Mutating a minibinder against a DUF433 protein

The target is a bacterial DUF433 domain-containing protein.

Target sequence: MKNRIVIDPKIHPGKPIIKGTRIPITRIIGGLAGGMTVEELCTEYEISTEDVLACLSYATSLIEEQEFYPLQLRG

Starting binder: MSEKYKRIIKRGEEFGKRIGLSEEQSKLLGRIFMAAALAKTLYEQGAISPEELLDFILEQIEKLEVDEKIAIKIAKEIMKLINQ

The two are predicted to dock like this:
Amino acid sequence: MKNRIVIDPKIHPGKPIIKGTRIPITRIIGGLAGGMTVEELCTEYEISTEDVLACLSYATSLIEEQEFYPLQLRG
Amino acid sequence: MSEKYKRIIKRGEEFGKRIGLSEEQSKLLGRIFMAAALAKTLYEQGAISPEELLDFILEQIEKLEVDEKIAIKIAKEIMKLINQ
Repeated sequence: MKNRIVIDPKIHPGKPIIKGTRIPITRIIGGLAGGMTVEELCTEYEISTEDVLACLSYATSLIEEQEFYPLQLRG
Repeated sequence: MSEKYKRIIKRGEEFGKRIGLSEEQSKLLGRIFMAAALAKTLYEQGAISPEELLDFILEQIEKLEVDEKIAIKIAKEIMKLINQ
């Protein structure tokens, strides 16, 4: 998978975005899960299907907000 | 996230536990099940090829760092999920 997802401290500190945009991956994943078609997402956000796949791939690496990381800081 | 995808995540987590994965691996497998189901919708909409769908699924399974025997079991279960 190409480096399509980045964390830019100046845009959404700590939140992954699609490279070259201000779009957080959670917006794309939430849209798909909520029933938006990939065509609607690509048109709305001017992104490619590869960007959508990259969002999905990155999401498998994330820990949900309610989970504790084994080595994470408290708070 | 819709109730459909919450159930898909739980199915993956429970499958991971059933085949002996760690708790952390099982949670990852739940997210992999969700990602595979969402990627299948791209395939159904004609946005990706069958080969791209399969490649995507296999790439996610590799993140579990399990042996090939276990990876095959997971791939088979994911194929059941997305072909139902």

Nothing here is measured in a laboratory: every structure is computed, and every effect is judged from that prediction.

Problem. Binder L42, in the second helix, sits against target L32, V38, V52 and L53. Would you call L42F a gain or a loss for predicted binding?

Solution. Seemingly a loss, and the model cannot place the mutant reliably. These aliphatic neighbours suit a hydrophobic side chain, but a rigid ring probably fits poorly among them. The starting binder remains our working design.

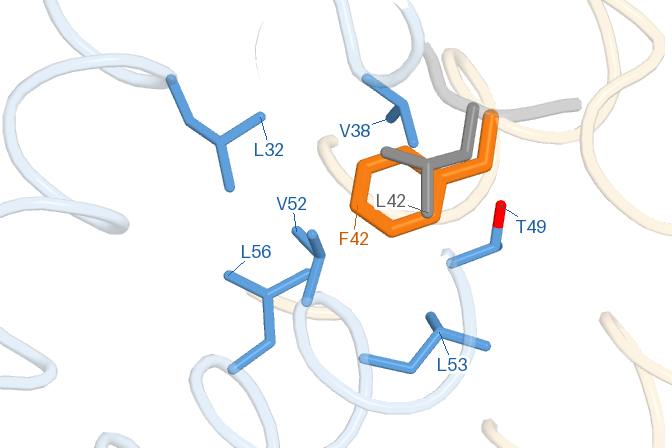
L42F near target L32, V38, V52 and L53, with the old side chain gray, the new one orange and target residues blue. In every panel, a dashed line is a polar contact in that particular model; the text follows the consensus of the predictions, so the two can differ.

Problem. Binder K27 has no lasting contact with the target. Is K27R favourable or unfavourable in the model?

Solution. Neither; it looks neutral. Arginine keeps the positive charge and finds no lasting partner either, so K27 stays.

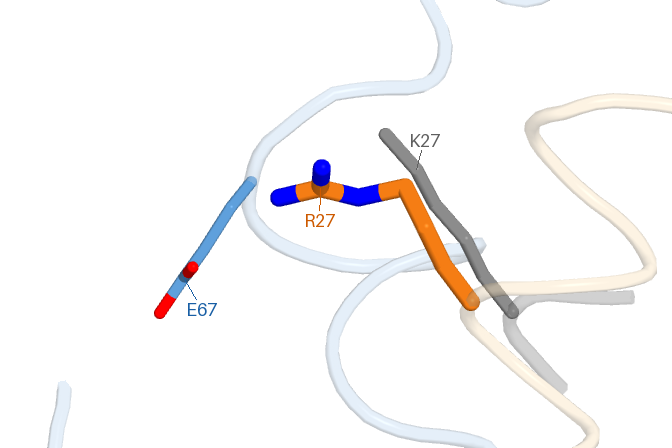
K27R, shown with target E67.

Problem. Binder F56, in the third helix, lies against target M1, L53, L56 and S57. Is F56L harmful or helpful to the modelled complex?

Solution. Harmful, by prediction, and the binder's placement becomes uncertain. Leucine is hydrophobic too, but may cover less of this surface than the broad ring. We keep F56.

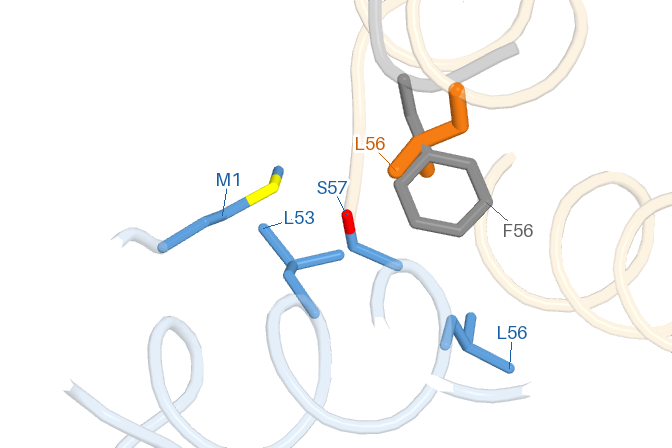
F56L beside target M1, L53, L56 and S57.

Problem. Binder A35, in the second helix, only grazes target L56 and T60. Is A35M expected to increase affinity?

Solution. Yes, a large increase is expected. Methionine settles against target L56, A59 and T60, apparently filling space that alanine's methyl group leaves empty. Binder K63 loses its hydrogen bond to target T60, but the added packing seems to outweigh that. A35M joins the working design.

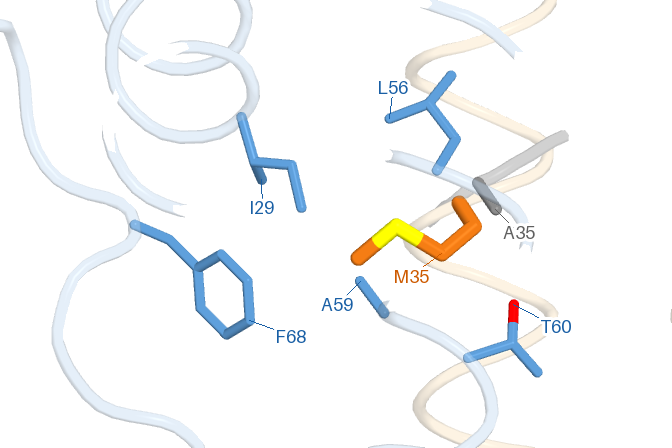
A35M near target L56, A59 and T60.

Problem. Binder L28 rests on target T60, while binder Q60 hydrogen-bonds to target S57 and T60. Do L28T and Q60L together improve or worsen predicted binding?

Solution. They worsen it greatly, leaving no dependable model of the complex. Leucine's side chain cannot hydrogen-bond to the two hydroxyls, and threonine offers less nonpolar surface than leucine. Either could be responsible, and we keep neither.

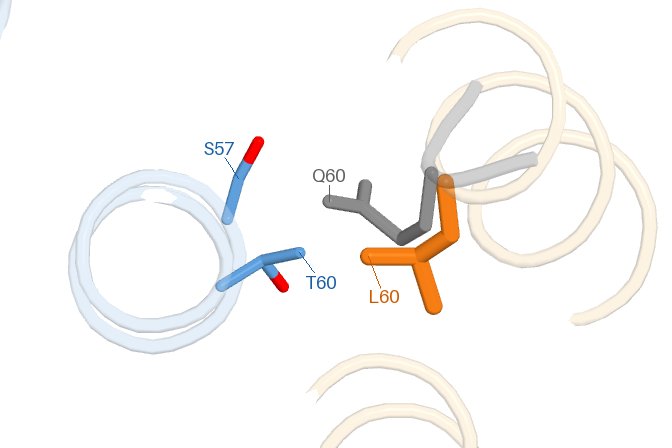
Q60L overlaid on the working design's pose, with target S57 and T60.

Problem. In a binder loop, A47 touches target V38 and I48 touches target L53; further along, binder E59 brushes target S57. Do A47K, I48M and E59R weaken or strengthen modelled binding?

Solution. They weaken it sharply in the prediction, and the docking becomes unclear. A long, charged lysine may be awkward against valine, though three simultaneous changes hide the cause. All are dropped.

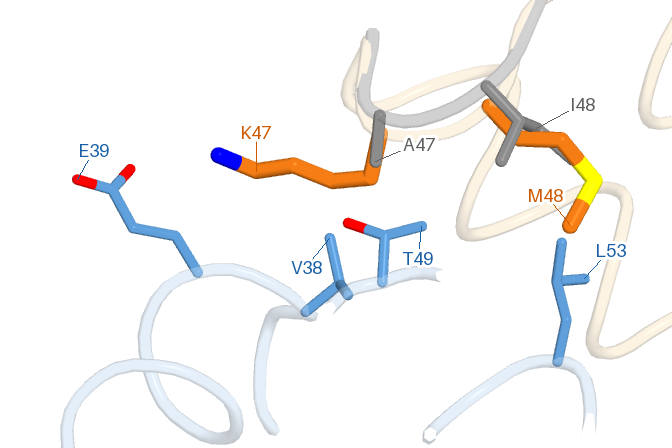
A47K and I48M overlaid on the working design's pose, near target V38 and L53.

Problem. Binder L38 contacts target L32, A33 and L56; binder F56 now covers target L53, L56 and S57; and binder Q60 bonds to target S57 and T60. Are L38I, F56Y and Q60E together a predicted gain or loss?

Solution. Seemingly a heavy loss, with no trustworthy placement. Each swap looks conservative, yet isoleucine moves a branch, tyrosine adds a hydroxyl, and glutamate trades a hydrogen-bond donor for a charge. Any of these might upset a close fit, so the working design stands.

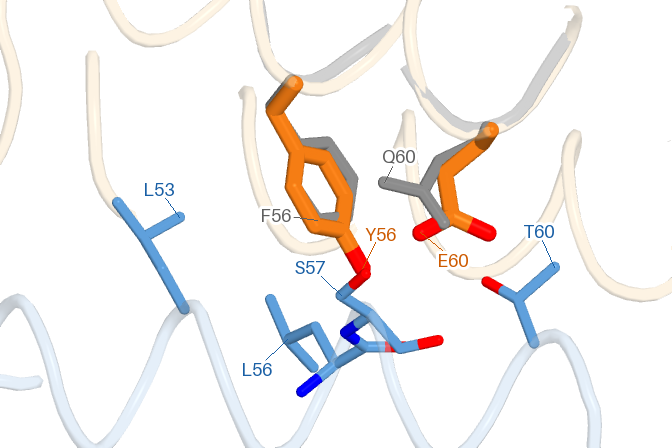
F56Y and Q60E overlaid on the working design's pose, with target L53, L56, S57 and T60.

Problem. Binder L28 meets target T60, binder A47 meets target V38, and binder K63 hydrogen-bonds to the side chain and backbone of target S57. State whether L28T, A47M and K63N together are computed to be favourable or unfavourable.

Solution. Strongly unfavourable; the model finds no convincing arrangement. Asparagine may be too short to replace lysine's bonds, or methionine too large for the loop site, and L28T is again a suspect. None is retained.

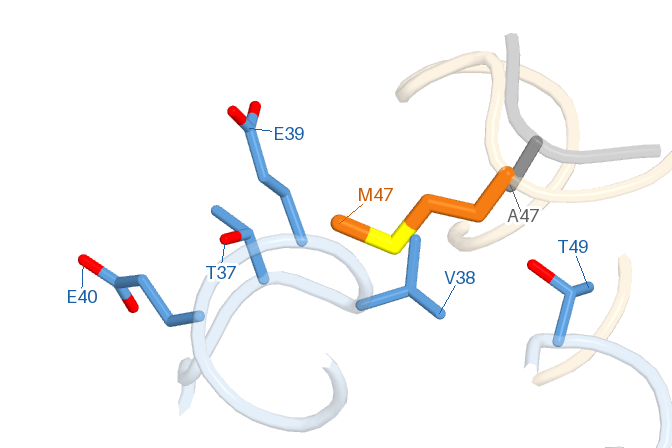
A47M overlaid on the working design's pose, near target T37, V38 and E39.

Problem. Return to binder L42, among target L32, V38, V52 and L53. Is L42M harmful or helpful to the modelled complex?

Solution. Helpful, by prediction. Methionine touches the same residues, so its advantage may lie in how an unbranched, flexible chain adapts to them. Elsewhere, binder K63 trades its packing against target T60 for a hydrogen bond, and binder Q45 loses its nonpolar contact with target V38. L42M is carried forward.

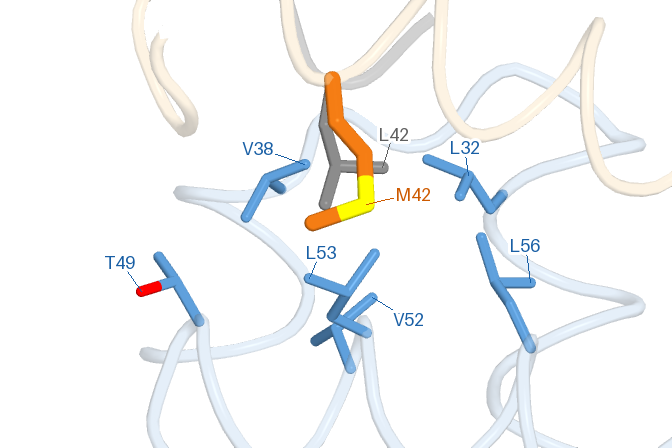
L42M among target L32, V38, V52 and L53.

Problem. Binder T41 just reaches target L32, and binder A47 adjoins target V38. Are T41S and A47L expected to increase affinity?

Solution. No; a large decrease is expected, and the pose is unresolved. Lysine, methionine and leucine at binder position 47 have now all accompanied losses. That suggests little room there, although none is tested alone. We discard the pair.

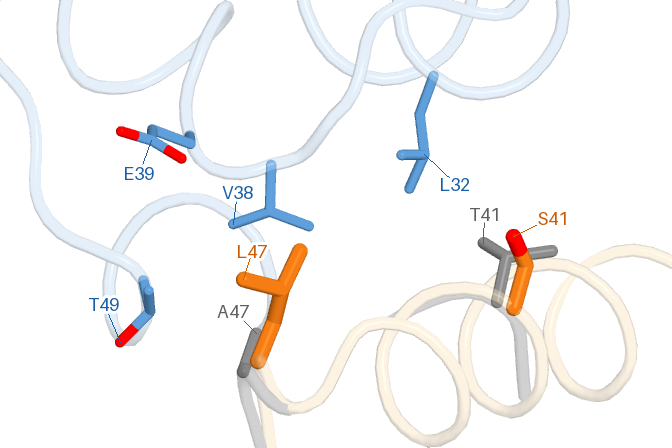
A47L and T41S overlaid on the working design's pose, near target L32 and V38.

Problem. Binder I32 leans on target T60, and binder M42 nestles among target L32, V38, V52 and L53. Can you tell whether I32K with M42W improves or worsens predicted binding?

Solution. It worsens it severely, with no reliable complex. Tryptophan is bulkier still than the phenylalanine tried here, while lysine puts a charge into a nonpolar contact. Both are plausible causes, and neither is kept.

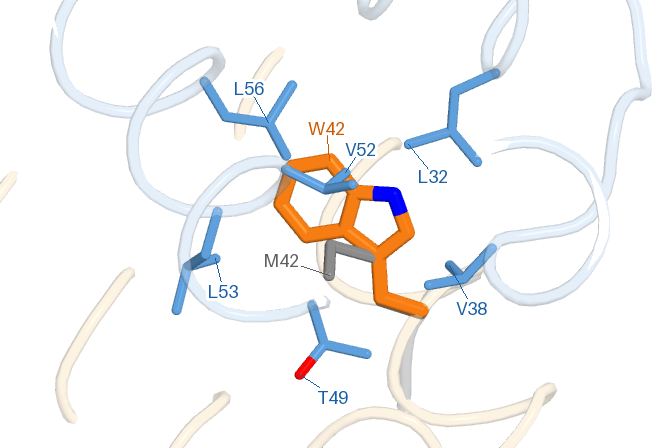
M42W overlaid on the working design's pose, among target L32, V38, V52 and L53.

Problem. Binder L28 contacts target T60, while binder E24 skims target E67 and binder M34 skims target I29 and A33. Do E24K, L28P and M34R weaken or strengthen modelled binding?

Solution. They weaken it greatly in the model. None of the new residues holds a contact, not even lysine with the target's glutamate. Proline may distort the second helix, and arginine is an unlikely partner for isoleucine and alanine. The working design is unchanged.

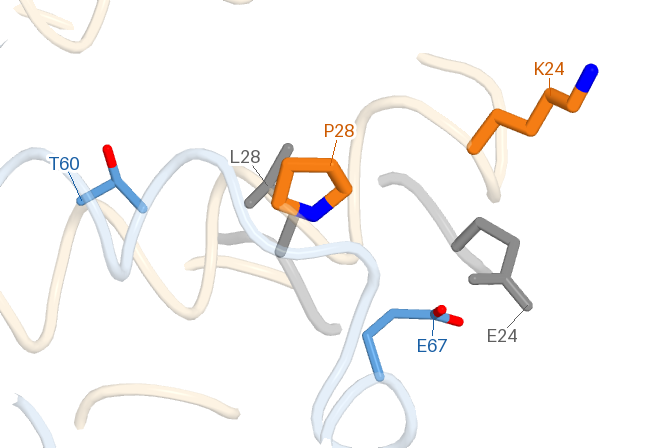
L28P and E24K, shown with target T60 and E67.

Problem. Binder L28 lies on target T60, and binder L38 on target L32, A33 and L56. In your view, are L28F and L38K a predicted gain or loss?

Solution. Seemingly a large loss, and the model cannot settle on a placement. Burying lysine's charge among hydrophobic residues would be costly, though the new ring may contribute too. Both leucines stay.

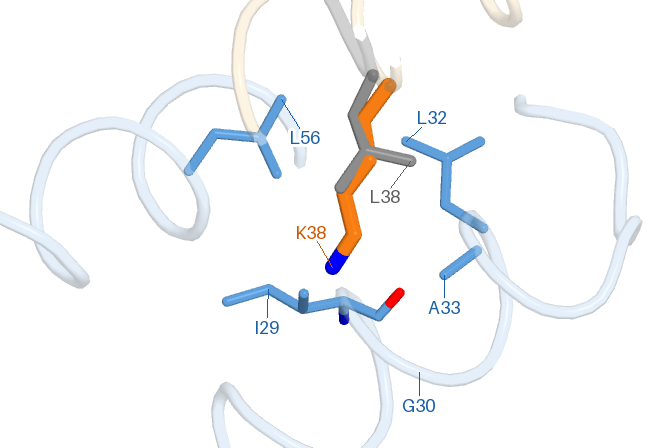
L38K overlaid on the working design's pose, near target L32, A33 and L56.

Problem. Binder R31 currently touches target I63, and binder Y43 has no persistent target contact. State whether R31M with Y43E is favourable or unfavourable in the model.

Solution. Favourable, as computed. M31 lies against target F68, a natural partner for methionine, while E43 makes no lasting contact. Binder K63 switches back from bonding with target T60 to resting against it. The new hydrophobic contact is an appealing explanation, but the two mutations are not separated. Both enter the working design.

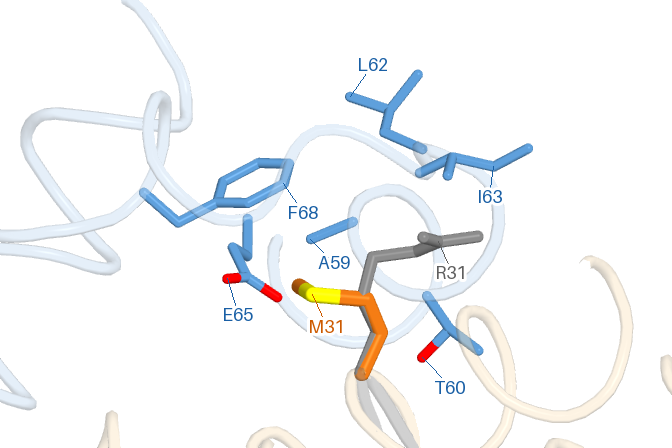
R31M near target I63 and F68, with the old binder overlaid on the new pose.

Problem. Binder M42 still spans target L32, V38, V52 and L53. Is M42V harmful or helpful to the modelled complex?

Solution. Very harmful, by prediction. Valine keeps target L32 and V38 but misses V52 and L53. Binder F56 also loses target L53, although binder Q45 regains its packing with target V38. The site seems to require length as well as hydrophobicity, so M42 stays.

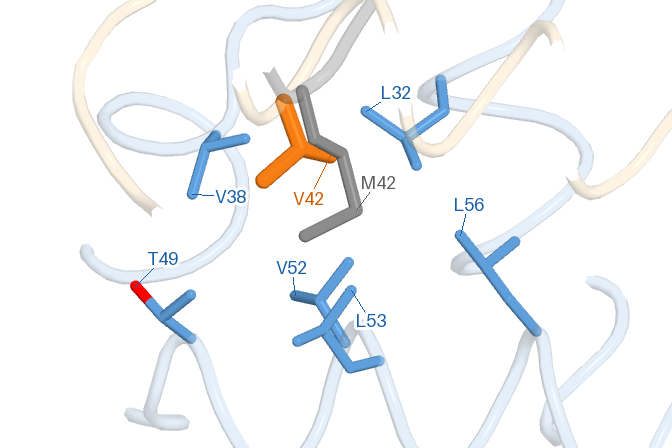
M42V among target L32, V38, V52 and L53.

Problem. Binder M31 touches target F68, and binder M42 touches target L32, V38, V52 and L53. Is restoring the original residues, through M31R and M42L, expected to increase affinity?

Solution. No; a large decrease is expected. R31 hydrogen-bonds to the backbone of target T60 but gives up target F68. L42 keeps methionine's partners, and binder Q45 again nestles against target V38. The contacts alone hardly explain so large a drop, but its direction agrees with the earlier preference for these methionines. We keep both.

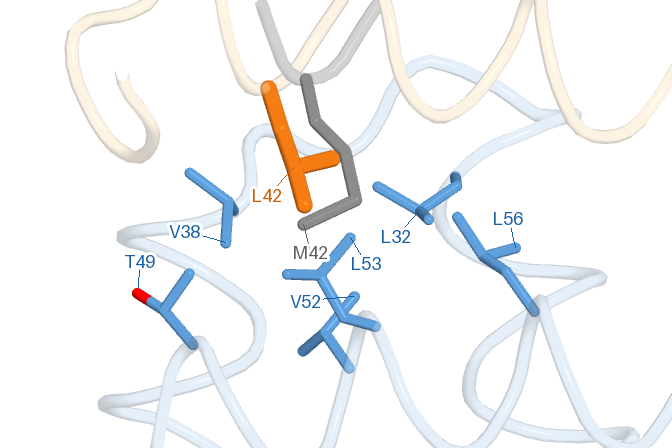
M42L among target L32, V38, V52 and L53.

Problem. Binder Q45 lies against target T37 and hydrogen-bonds to the backbone of target V38. Binder T41 grazes target L32, and binder K6 has no regular partner on the target. Do K6W, T41V and Q45L improve or worsen predicted binding?

Solution. They worsen it considerably, and the placement is in doubt. Leucine cannot supply glutamine's bond to the backbone, which may matter, though the other changes could share the blame. All are set aside.

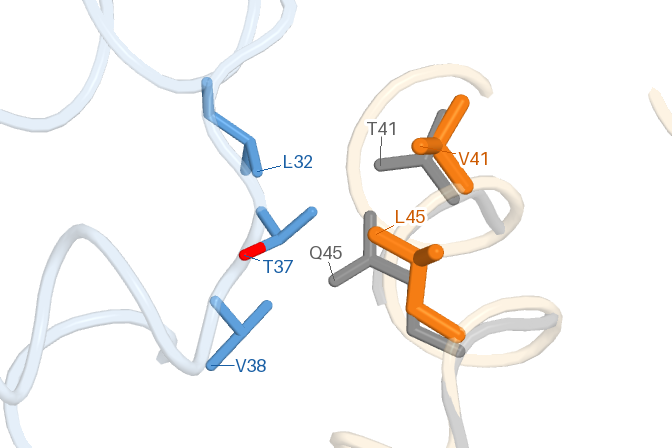
Q45L and T41V overlaid on the working design's pose, with target L32, T37 and V38.

Problem. Binder A36, V66 and I82 make no sustained contact with the target. Do A36S, V66I and I82V weaken or strengthen modelled binding?

Solution. They strengthen it in the prediction. The new residues have no lasting target contacts either, so the interface offers no explanation; a subtle adjustment of the binder's own fold is possible. All three are carried forward.

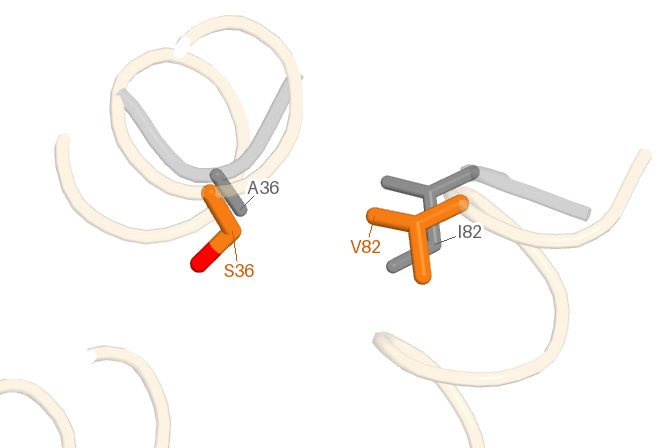
A36S and I82V, with no target residue close enough to be drawn.

Problem. Binder I48 reaches from its loop to target L53. Would you call I48S a gain or a loss for predicted binding?

Solution. Seemingly a large loss, with no credible pose. Small, polar serine probably leaves the target's leucine uncovered. Because the mutation comes alone, it shows that the model depends on this loop position. I48 stays.

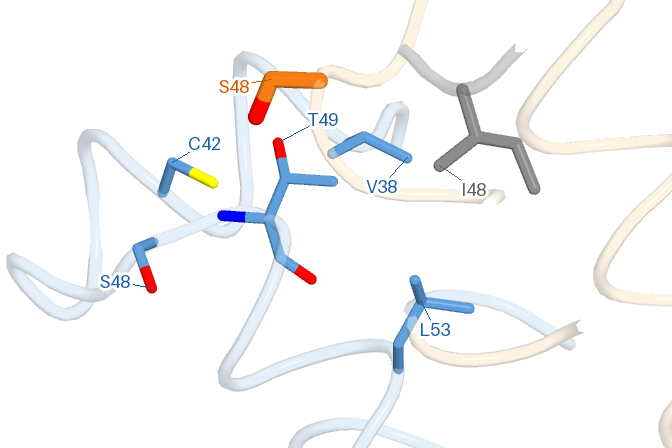
I48S overlaid on the working design's pose, near target V38, T49 and L53.

The best design overall carries R31M, A35M, A36S, L42M, Y43E, V66I and I82V. It is predicted to bind far better than the starting binder, with a confidently modelled interface.

Final binder: MSEKYKRIIKRGEEFGKRIGLSEEQSKLLGMIFMMSALAKTMEEQGAISPEELLDFILEQIEKLEIDEKIAIKIAKEIMKLVNQ

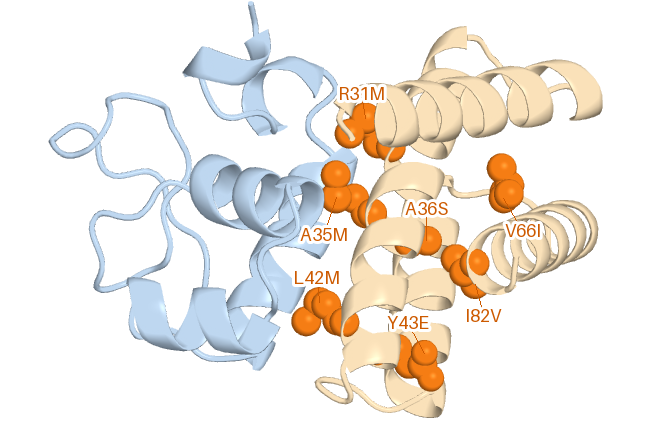
The final complex, with the target pale blue, the binder pale orange and the side chains that differ from the start as orange spheres.

What does this target want from a binder? The predictions favor well-fitted hydrophobic side chains. The clearest cases are methionine at binder position 35, against target L56, A59 and T60, and at position 42, among target L32, V38, V52 and L53. They also favor phenylalanine over leucine at binder position 56 and isoleucine over serine at 48, both covering target L53.

The remaining preferences rest on combined mutations and are less certain. They point to binder M31 against target F68, binder L28 and I32 against target T60, binder L38 against target L32, A33 and L56, and a small residue at binder position 47. Polar side chains appear worth keeping where they hydrogen-bond: binder Q45 to the backbone of target V38, binder Q60 to target S57 and T60, and binder K63 to target S57.

The predictions argue against rings or a short side chain at binder position 42 and, more tentatively, against bulk at 47, charges in the hydrophobic contacts and proline in the second helix.